The surface this nanobody covers combines a stretch of strand, the neighboring helices and a few loops at the rim. It belongs to coenzyme PQQ synthesis protein D (PqqD) from Actinomycetes. Every structure and outcome here comes from a model's prediction, and none from an experiment.

The target sequence: MVTFAARVILTETEHGTVLLDERTGRYWITNDTATTVLRSFAEGGTVLDAASALCESNPGLDMNDAERDVTALLDQLRHGGLVLS

The starting nanobody: QVQLVESGGGLVQAGGSLTLSCVASGRTFGLNAMGWFRQAPGKEREFVAAIILNGGSTNYADSVKGRFTISRDDAKNTVYLQMNSLKPEETAVYYCAANLIFEVGNPGAGYDYWGQGTQVTVSS

Modelled complex:
Amino acid sequence: MVTFAARVILTETEHGTVLLDERTGRYWITNDTATTVLRSFAEGGTVLDAASALCESNPGLDMNDAERDVTALLDQLRHGGLVLS
Amino acid sequence: QVQLVESGGGLVQAGGSLTLSCVASGRTFGLNAMGWFRQAPGKEREFVAAIILNGGSTNYADSVKGRFTISRDDAKNTVYLQMNSLKPEETAVYYCAANLIFEVGNPGAGYDYWGQGTQVTVSS
């Protein structure tokens, strides 16, 4: 289960999700694919749940590739201090 | 799997120009920005330029502003780096890179996908 730090604000836009760290003022922009993953995490999804959501949205996407992309995104969130685990 | 393949490197005289290309293939879904980095022998890899794929906003290292231009051809899944007025100290391996999220104000951070690099040699 992935948990966002309480100071992080997620705002979905027509082009992706913006993540704001209210403590530091740092912010990240994303796209529709990242939004799929972030929404799954916000709903209590696991890495596998988010990867499955990517595959459902992108026929032909291999599950191993999806898990790698989700893991890469999660690592970036961790490096930014945006998630608790 | 995303694959990034650079081309266009070579030997050029100081003051000259080169255009680098980076073709993204395999699955390119989910990429947010693409960029160029360079690494000279014995030095750390450094940020050169980036383009945010949605909207086309560009970011440059101070050392290349006004001389380098990054652009994209969406139809070809290709990003270009036009390098003008090249200096000998810009001799390096140039790497294409891509990411899933882009930190505003920190364009050199957070790249997860990398090409194998193309050598640029600027002779005096």

Residues are numbered sequentially along each chain, without an antibody numbering scheme. Substitutions are always in the binder, and each trial modifies and is compared with the incumbent, the best design so far.

## Trial 1: CDR1 beside the strand

What does N32I do? It ranks better and becomes the incumbent. The asparagine hydrogen-bonds to the backbone of target I29 and touches T30, whereas isoleucine rests against both residues. Nonpolar contact appears to be worth more here than that hydrogen bond.

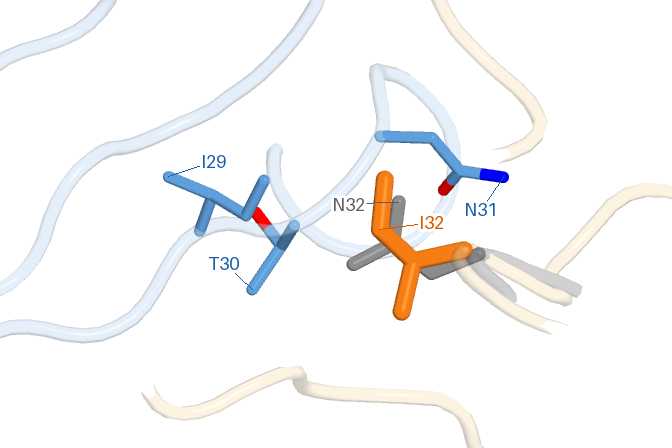
N32I near target I29, T30 and N31, with the old side chain gray, the new one orange and the target blue. Dashes in these pictures mark polar contacts in a single prediction; the text follows the consensus of the predictions, so the two can differ.

## Trial 2: CDR1 and CDR3

How do R27I and I101Q fare together? They rank far worse, and the model cannot place the binder reliably. R27 had formed salt bridges with target D65 and D69, while I101 lay against target W28, T30, L73 and Q76. Losing the charge or making a hydrophobic contact polar could each be responsible.

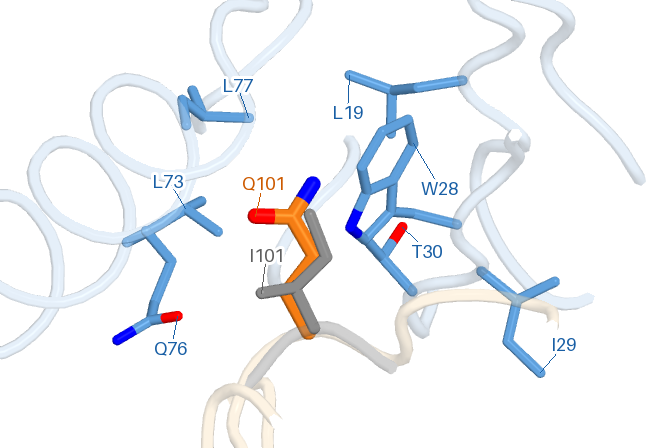
I101Q, laid onto the earlier pose, near target W28, T30 and L73.

## Trial 3: along CDR1

What about R27K, L31I and I32T? The combination is predicted to be neutral, so the incumbent stays. Lysine keeps the salt bridge to target D65, though not D69. Position 31 still bonds to target N31 through its backbone, and threonine preserves the contacts with target I29 and T30 while adding a hydrogen bond to N31's backbone.

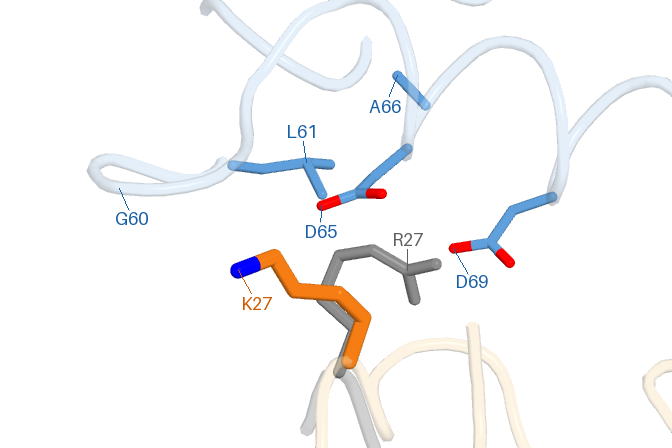
R27K near target L61, D65 and D69.

## Trial 4: positions 29 and 99

Where do F29L and N99V lead? They score above the incumbent and are carried forward. Leucine retains phenylalanine's contacts with target T33 and N58 but leaves L61. V99 in CDR3 only grazes target Q76, yet binder L100 and I101 gain backbone hydrogen bonds to it. The loop may be better seated, though neither substitution is isolated.

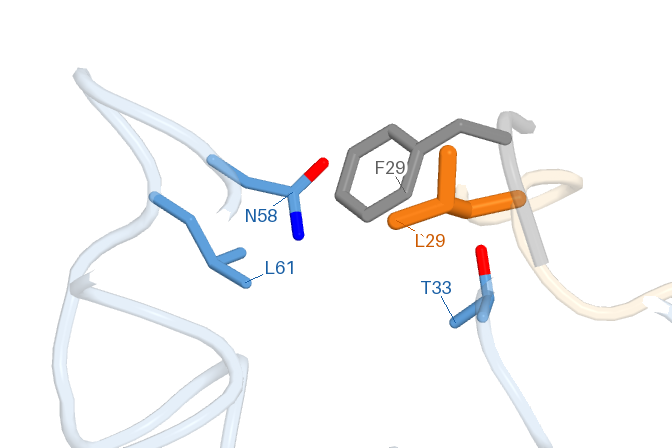
F29L beside target T33, N58 and L61.

## Trial 5: an amide in CDR1

Does L29N make a difference? It ranks about the same and is not kept. Asparagine gives up leucine's packing against target T33 and N58, but the backbone hydrogen bonds to N31 and T33 remain, suggesting that this packing contributes little.

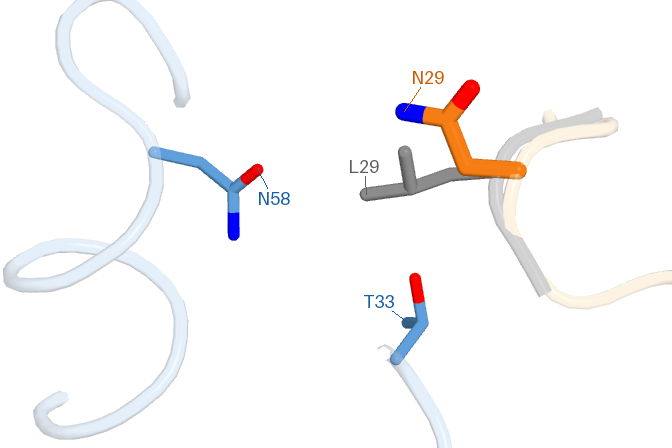
L29N beside target T33 and N58.

## Trial 6: the CDR3 phenylalanine

What follows from F102L? It is predicted to weaken binding. The backbone pairing with target I29 survives, but leucine loses the ring's side-chain contact with that residue. Covering this hydrophobic part of the strand probably matters.

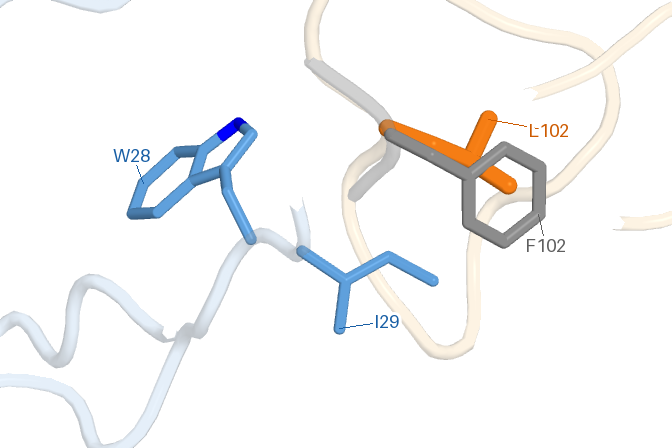
F102L next to target W28 and I29.

## Trial 7: positions 31, 111 and 112

How does the model treat L31V, Y111F and D112E? They score level with the incumbent, which stays. Valine keeps the backbone bond to target N31, and neither aromatic at 111 makes steady contact. The longer glutamate trades a hydrogen bond to target Q76 for one to H79.

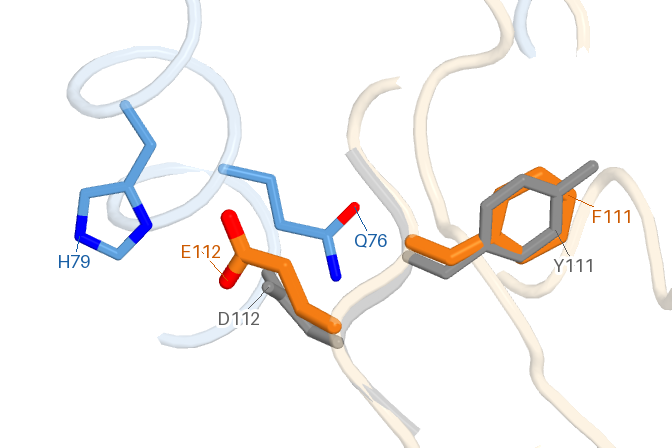
D112E and Y111F, with target Q76 and H79.

## Trial 8: a charge in CDR1

What is the effect of L29K? It is predicted to be neutral and is set aside. Lysine hydrogen-bonds to target N58 in place of leucine's packing, keeping the backbone bond to N31 but not to T33. This position evidently accepts quite different chemistries.

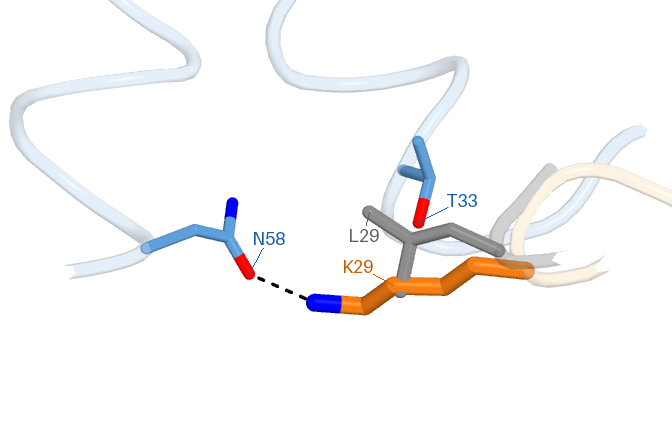
L29K near target T33 and N58.

## Trial 9: across the CDRs

What comes of I32T, I52R and Y113R? The variant is less likely to bind, by the model. T32 and R52 still touch target I29, and R113 remains peripheral. However, binder L29 loses its backbone bonds to target N31 and T33, and binder N54 its bond to target H15. Since I32T was tolerated in trial 3, the arginines are the likelier suspects.

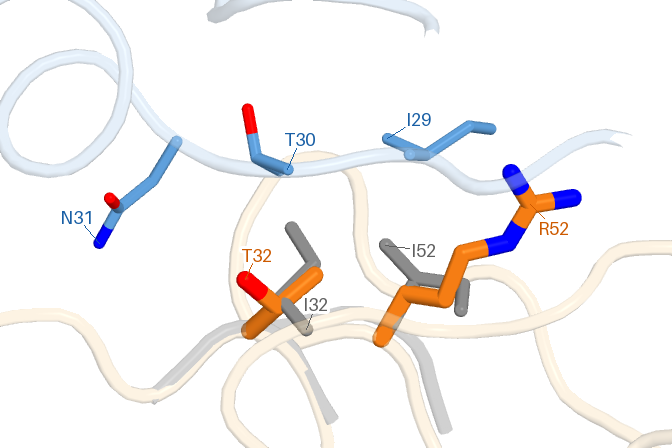
I32T and I52R around target I29, T30 and N31.

## Trial 10: lysine and phenylalanine

How do R27K and I101F perform? They score far below the incumbent. Lysine loses the salt bridge to target D69. Phenylalanine touches more of the target, adding L19 and L73, but the backbone bonds from binder 100 and 101 to target Q76 disappear. R27K was tolerated in trial 3, so the ring may be too bulky.

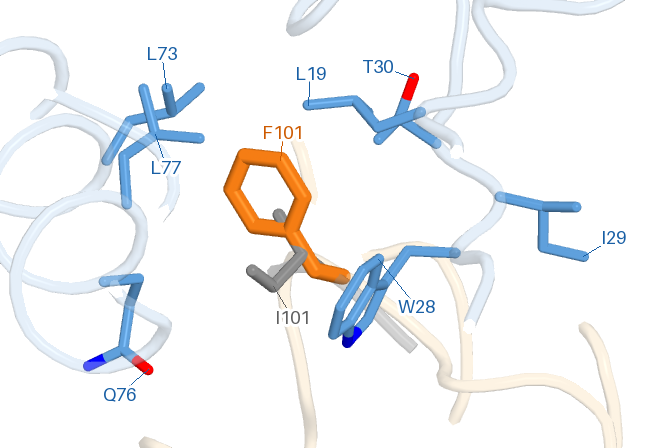
I101F among target L19, W28, L73, Q76 and L77.

## Trial 11: positions 30, 100 and 101

What happens with G30D, L100Y and I101H? They rank far worse, leaving no dependable pose. G30 had only brushed target N31 and T33, while L100 covered target A72, L73 and Q76 alongside I101. Added charge, bulk or polarity could each disturb this region.

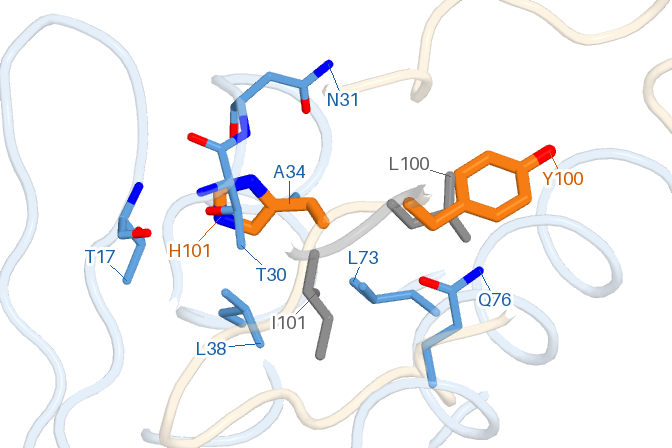
I101H and L100Y, laid onto the earlier pose, near target T30, L73 and Q76.

## Trial 12: positions 27, 31 and 100

And R27K, L31G and L100R? Together they are predicted to be strongly deleterious. The binder shifts, and positions 27 and 31 lose steady contact. Arginine at 100 forms a salt bridge with target D69 but abandons A72, L73 and Q76. That new ion pair apparently cannot repay the combined losses.

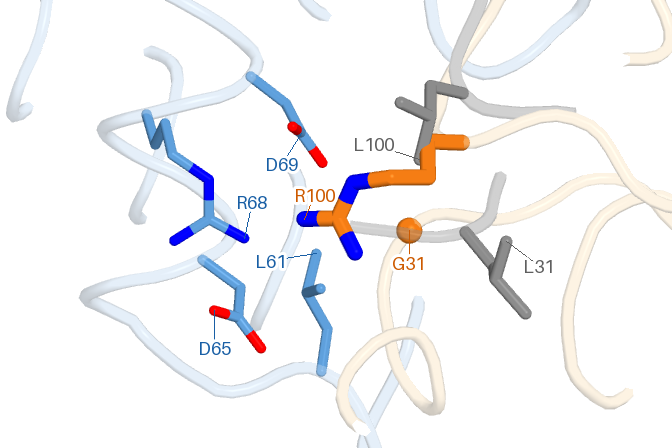
L100R and L31G near target D65, R68 and D69, with the old binder laid onto the new pose.

## Trial 13: a ring at 32

What does I32Y bring? It scores far below the incumbent. Isoleucine nestled against target I29, T30 and N31, whereas tyrosine only skims N31 and D69. Binder L29 also loses its backbone bonds to the target, suggesting that the ring is too large and displaces CDR1.

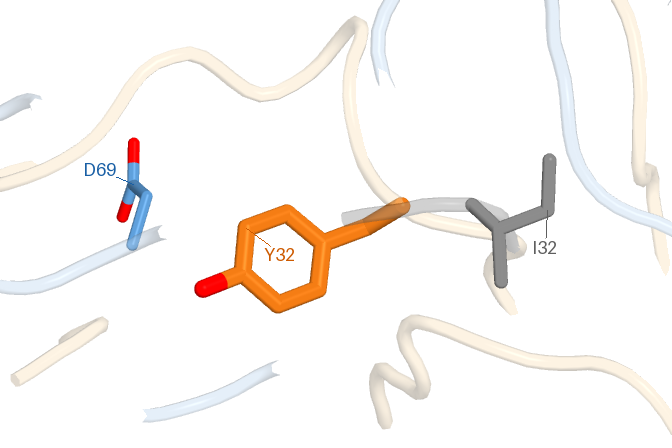
I32Y with target D69, the old binder laid onto the new pose.

## Trial 14: basic residues and proline

How are R27K, L31R and I101P received? The design is far less likely to bind, by the model, and its placement is uncertain. Proline removes a backbone NH and replaces the side chain that met target W28 and L77. That is a plausible cause, but L31R, beside target N31, could contribute.

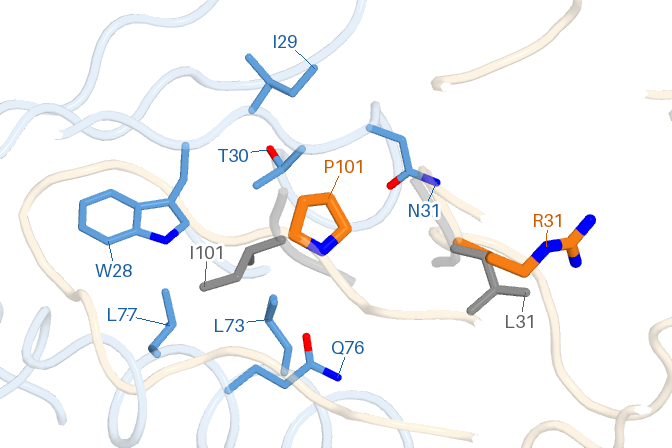
I101P and L31R, laid onto the earlier pose, near target W28, N31 and Q76.

## Trial 15: the CDR2 asparagine

Does N54Q change anything? The ranking is essentially unchanged, and the incumbent stays. Glutamine still touches target H15 but loses the hydrogen bond to its backbone, so that bond seems dispensable.

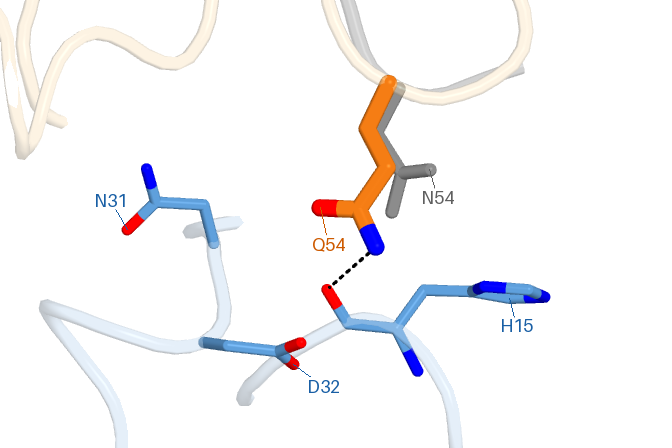
N54Q near target H15, N31 and D32.

## Trial 16: revisiting CDR1

What if L29F and I32N restore the starting residues? The pair ranks far worse. Phenylalanine touches target T33, L54 and D69 but loses the backbone bonds to N31 and T33. Asparagine again swaps packing against target I29 for a hydrogen bond. This agrees with trial 1, although position 29 may share the cost.

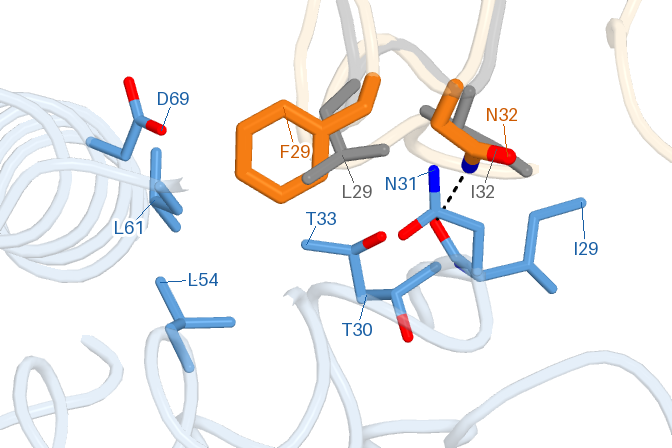
L29F and I32N among target I29, T30, T33 and L54.

## Trial 17: glycines and an aspartate

What do G30L, G55V and D112E yield? They are predicted to strengthen binding and form the new incumbent. Where glycine offered little, L30 reaches target T33, A34, D69 and L73. V55 in CDR2 gains contact with target H15, and E112 bonds to target H79. D112E was part of a neutral trial earlier, so the glycine replacements more plausibly explain the gain.

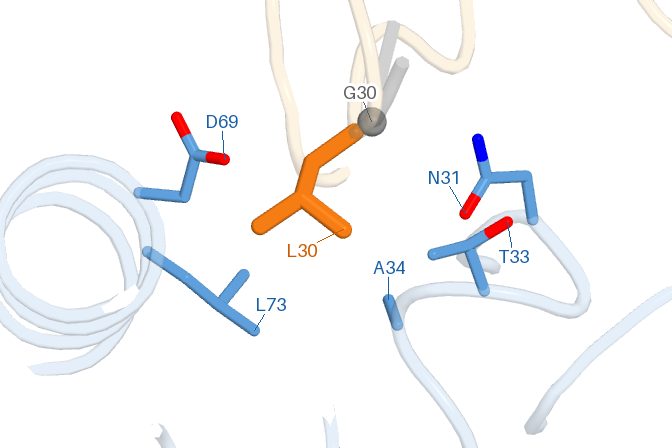
G30L beside target T33, A34, D69 and L73.

## Trial 18: positions 52, 101 and 102

How do I52R, I101L and F102I compare? They score below the incumbent. All three positions keep their target partners: I29 for 52 and 102, and W28, Q76 and L77 for 101. Binder N54 loses its bond to target H15, but that seemed dispensable, so the contacts do not explain the drop.

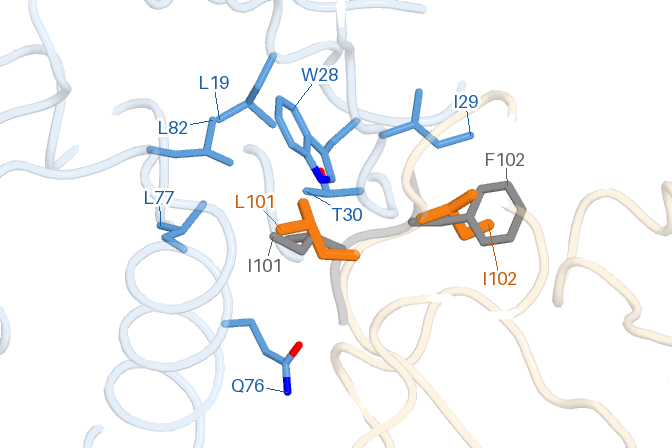
I101L and F102I near target W28, I29, Q76 and L77.

## Trial 19: opposite charges in CDR3

What results from I101K and Y113D? They are predicted to weaken binding greatly. Lysine still lies against target W28, Q76 and L77 and gains a backbone bond to Q76, but its charge probably suits these largely nonpolar surroundings poorly. D113 loses tyrosine's faint contacts, and binder R27 ends up near the like-charged target R68.

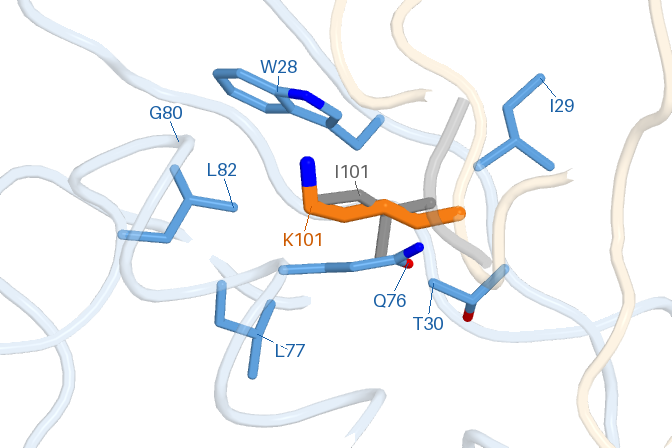
I101K among target W28, Q76 and L77.

## The resulting design

The best design comes from trial 17 and carries F29L, G30L, N32I, G55V, N99V and D112E. It ranks far better than the start, with a confidently predicted interface.

Its sequence: QVQLVESGGGLVQAGGSLTLSCVASGRTLLLIAMGWFRQAPGKEREFVAAIILNVGSTNYADSVKGRFTISRDDAKNTVYLQMNSLKPEETAVYYCAAVLIFEVGNPGAGYEYWGQGTQVTVSS

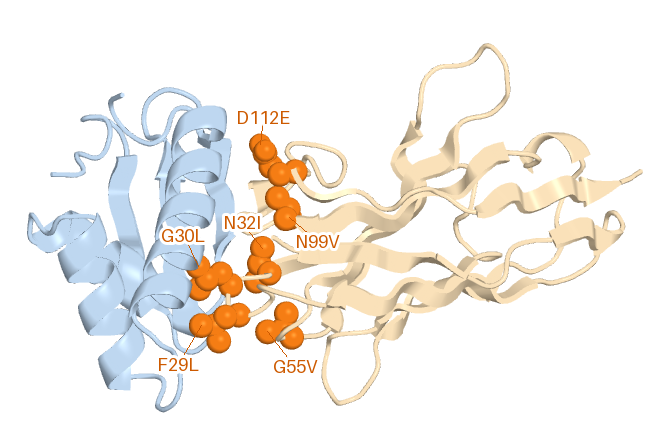
The final complex, with the target pale blue, the binder pale orange and side chains that differ from the start as orange spheres.

## What PqqD wants from a binder

The predictions favor backbone pairing along the target's strand, flanked by well-fitting hydrophobic side chains. Binder F102 and V104 pair with target I29 and Y27, and phenylalanine at 102 outranks leucine. L100 and I101 cover the patch formed by target W28, L73, Q76 and L77. Every variant replacing I101 ranks lower, although each carries other substitutions too.

In CDR1, the model favors a compact, branched side chain at 32 and the combination that puts leucine at 30, with valine at 55 in CDR2. Binder R27 faces the acidic target D65 and D69, and binder E103 pairs with target R26, though E103 is never varied. Positions 29 and 54 tolerate polar alternatives, and 31 appears to accept other aliphatic residues.

The predictions argue against tyrosine at 32 and, less directly, against rings or charges at 100 and 101 and arginine at 52. Extra contacts seem to help only when the loops stay seated on the target.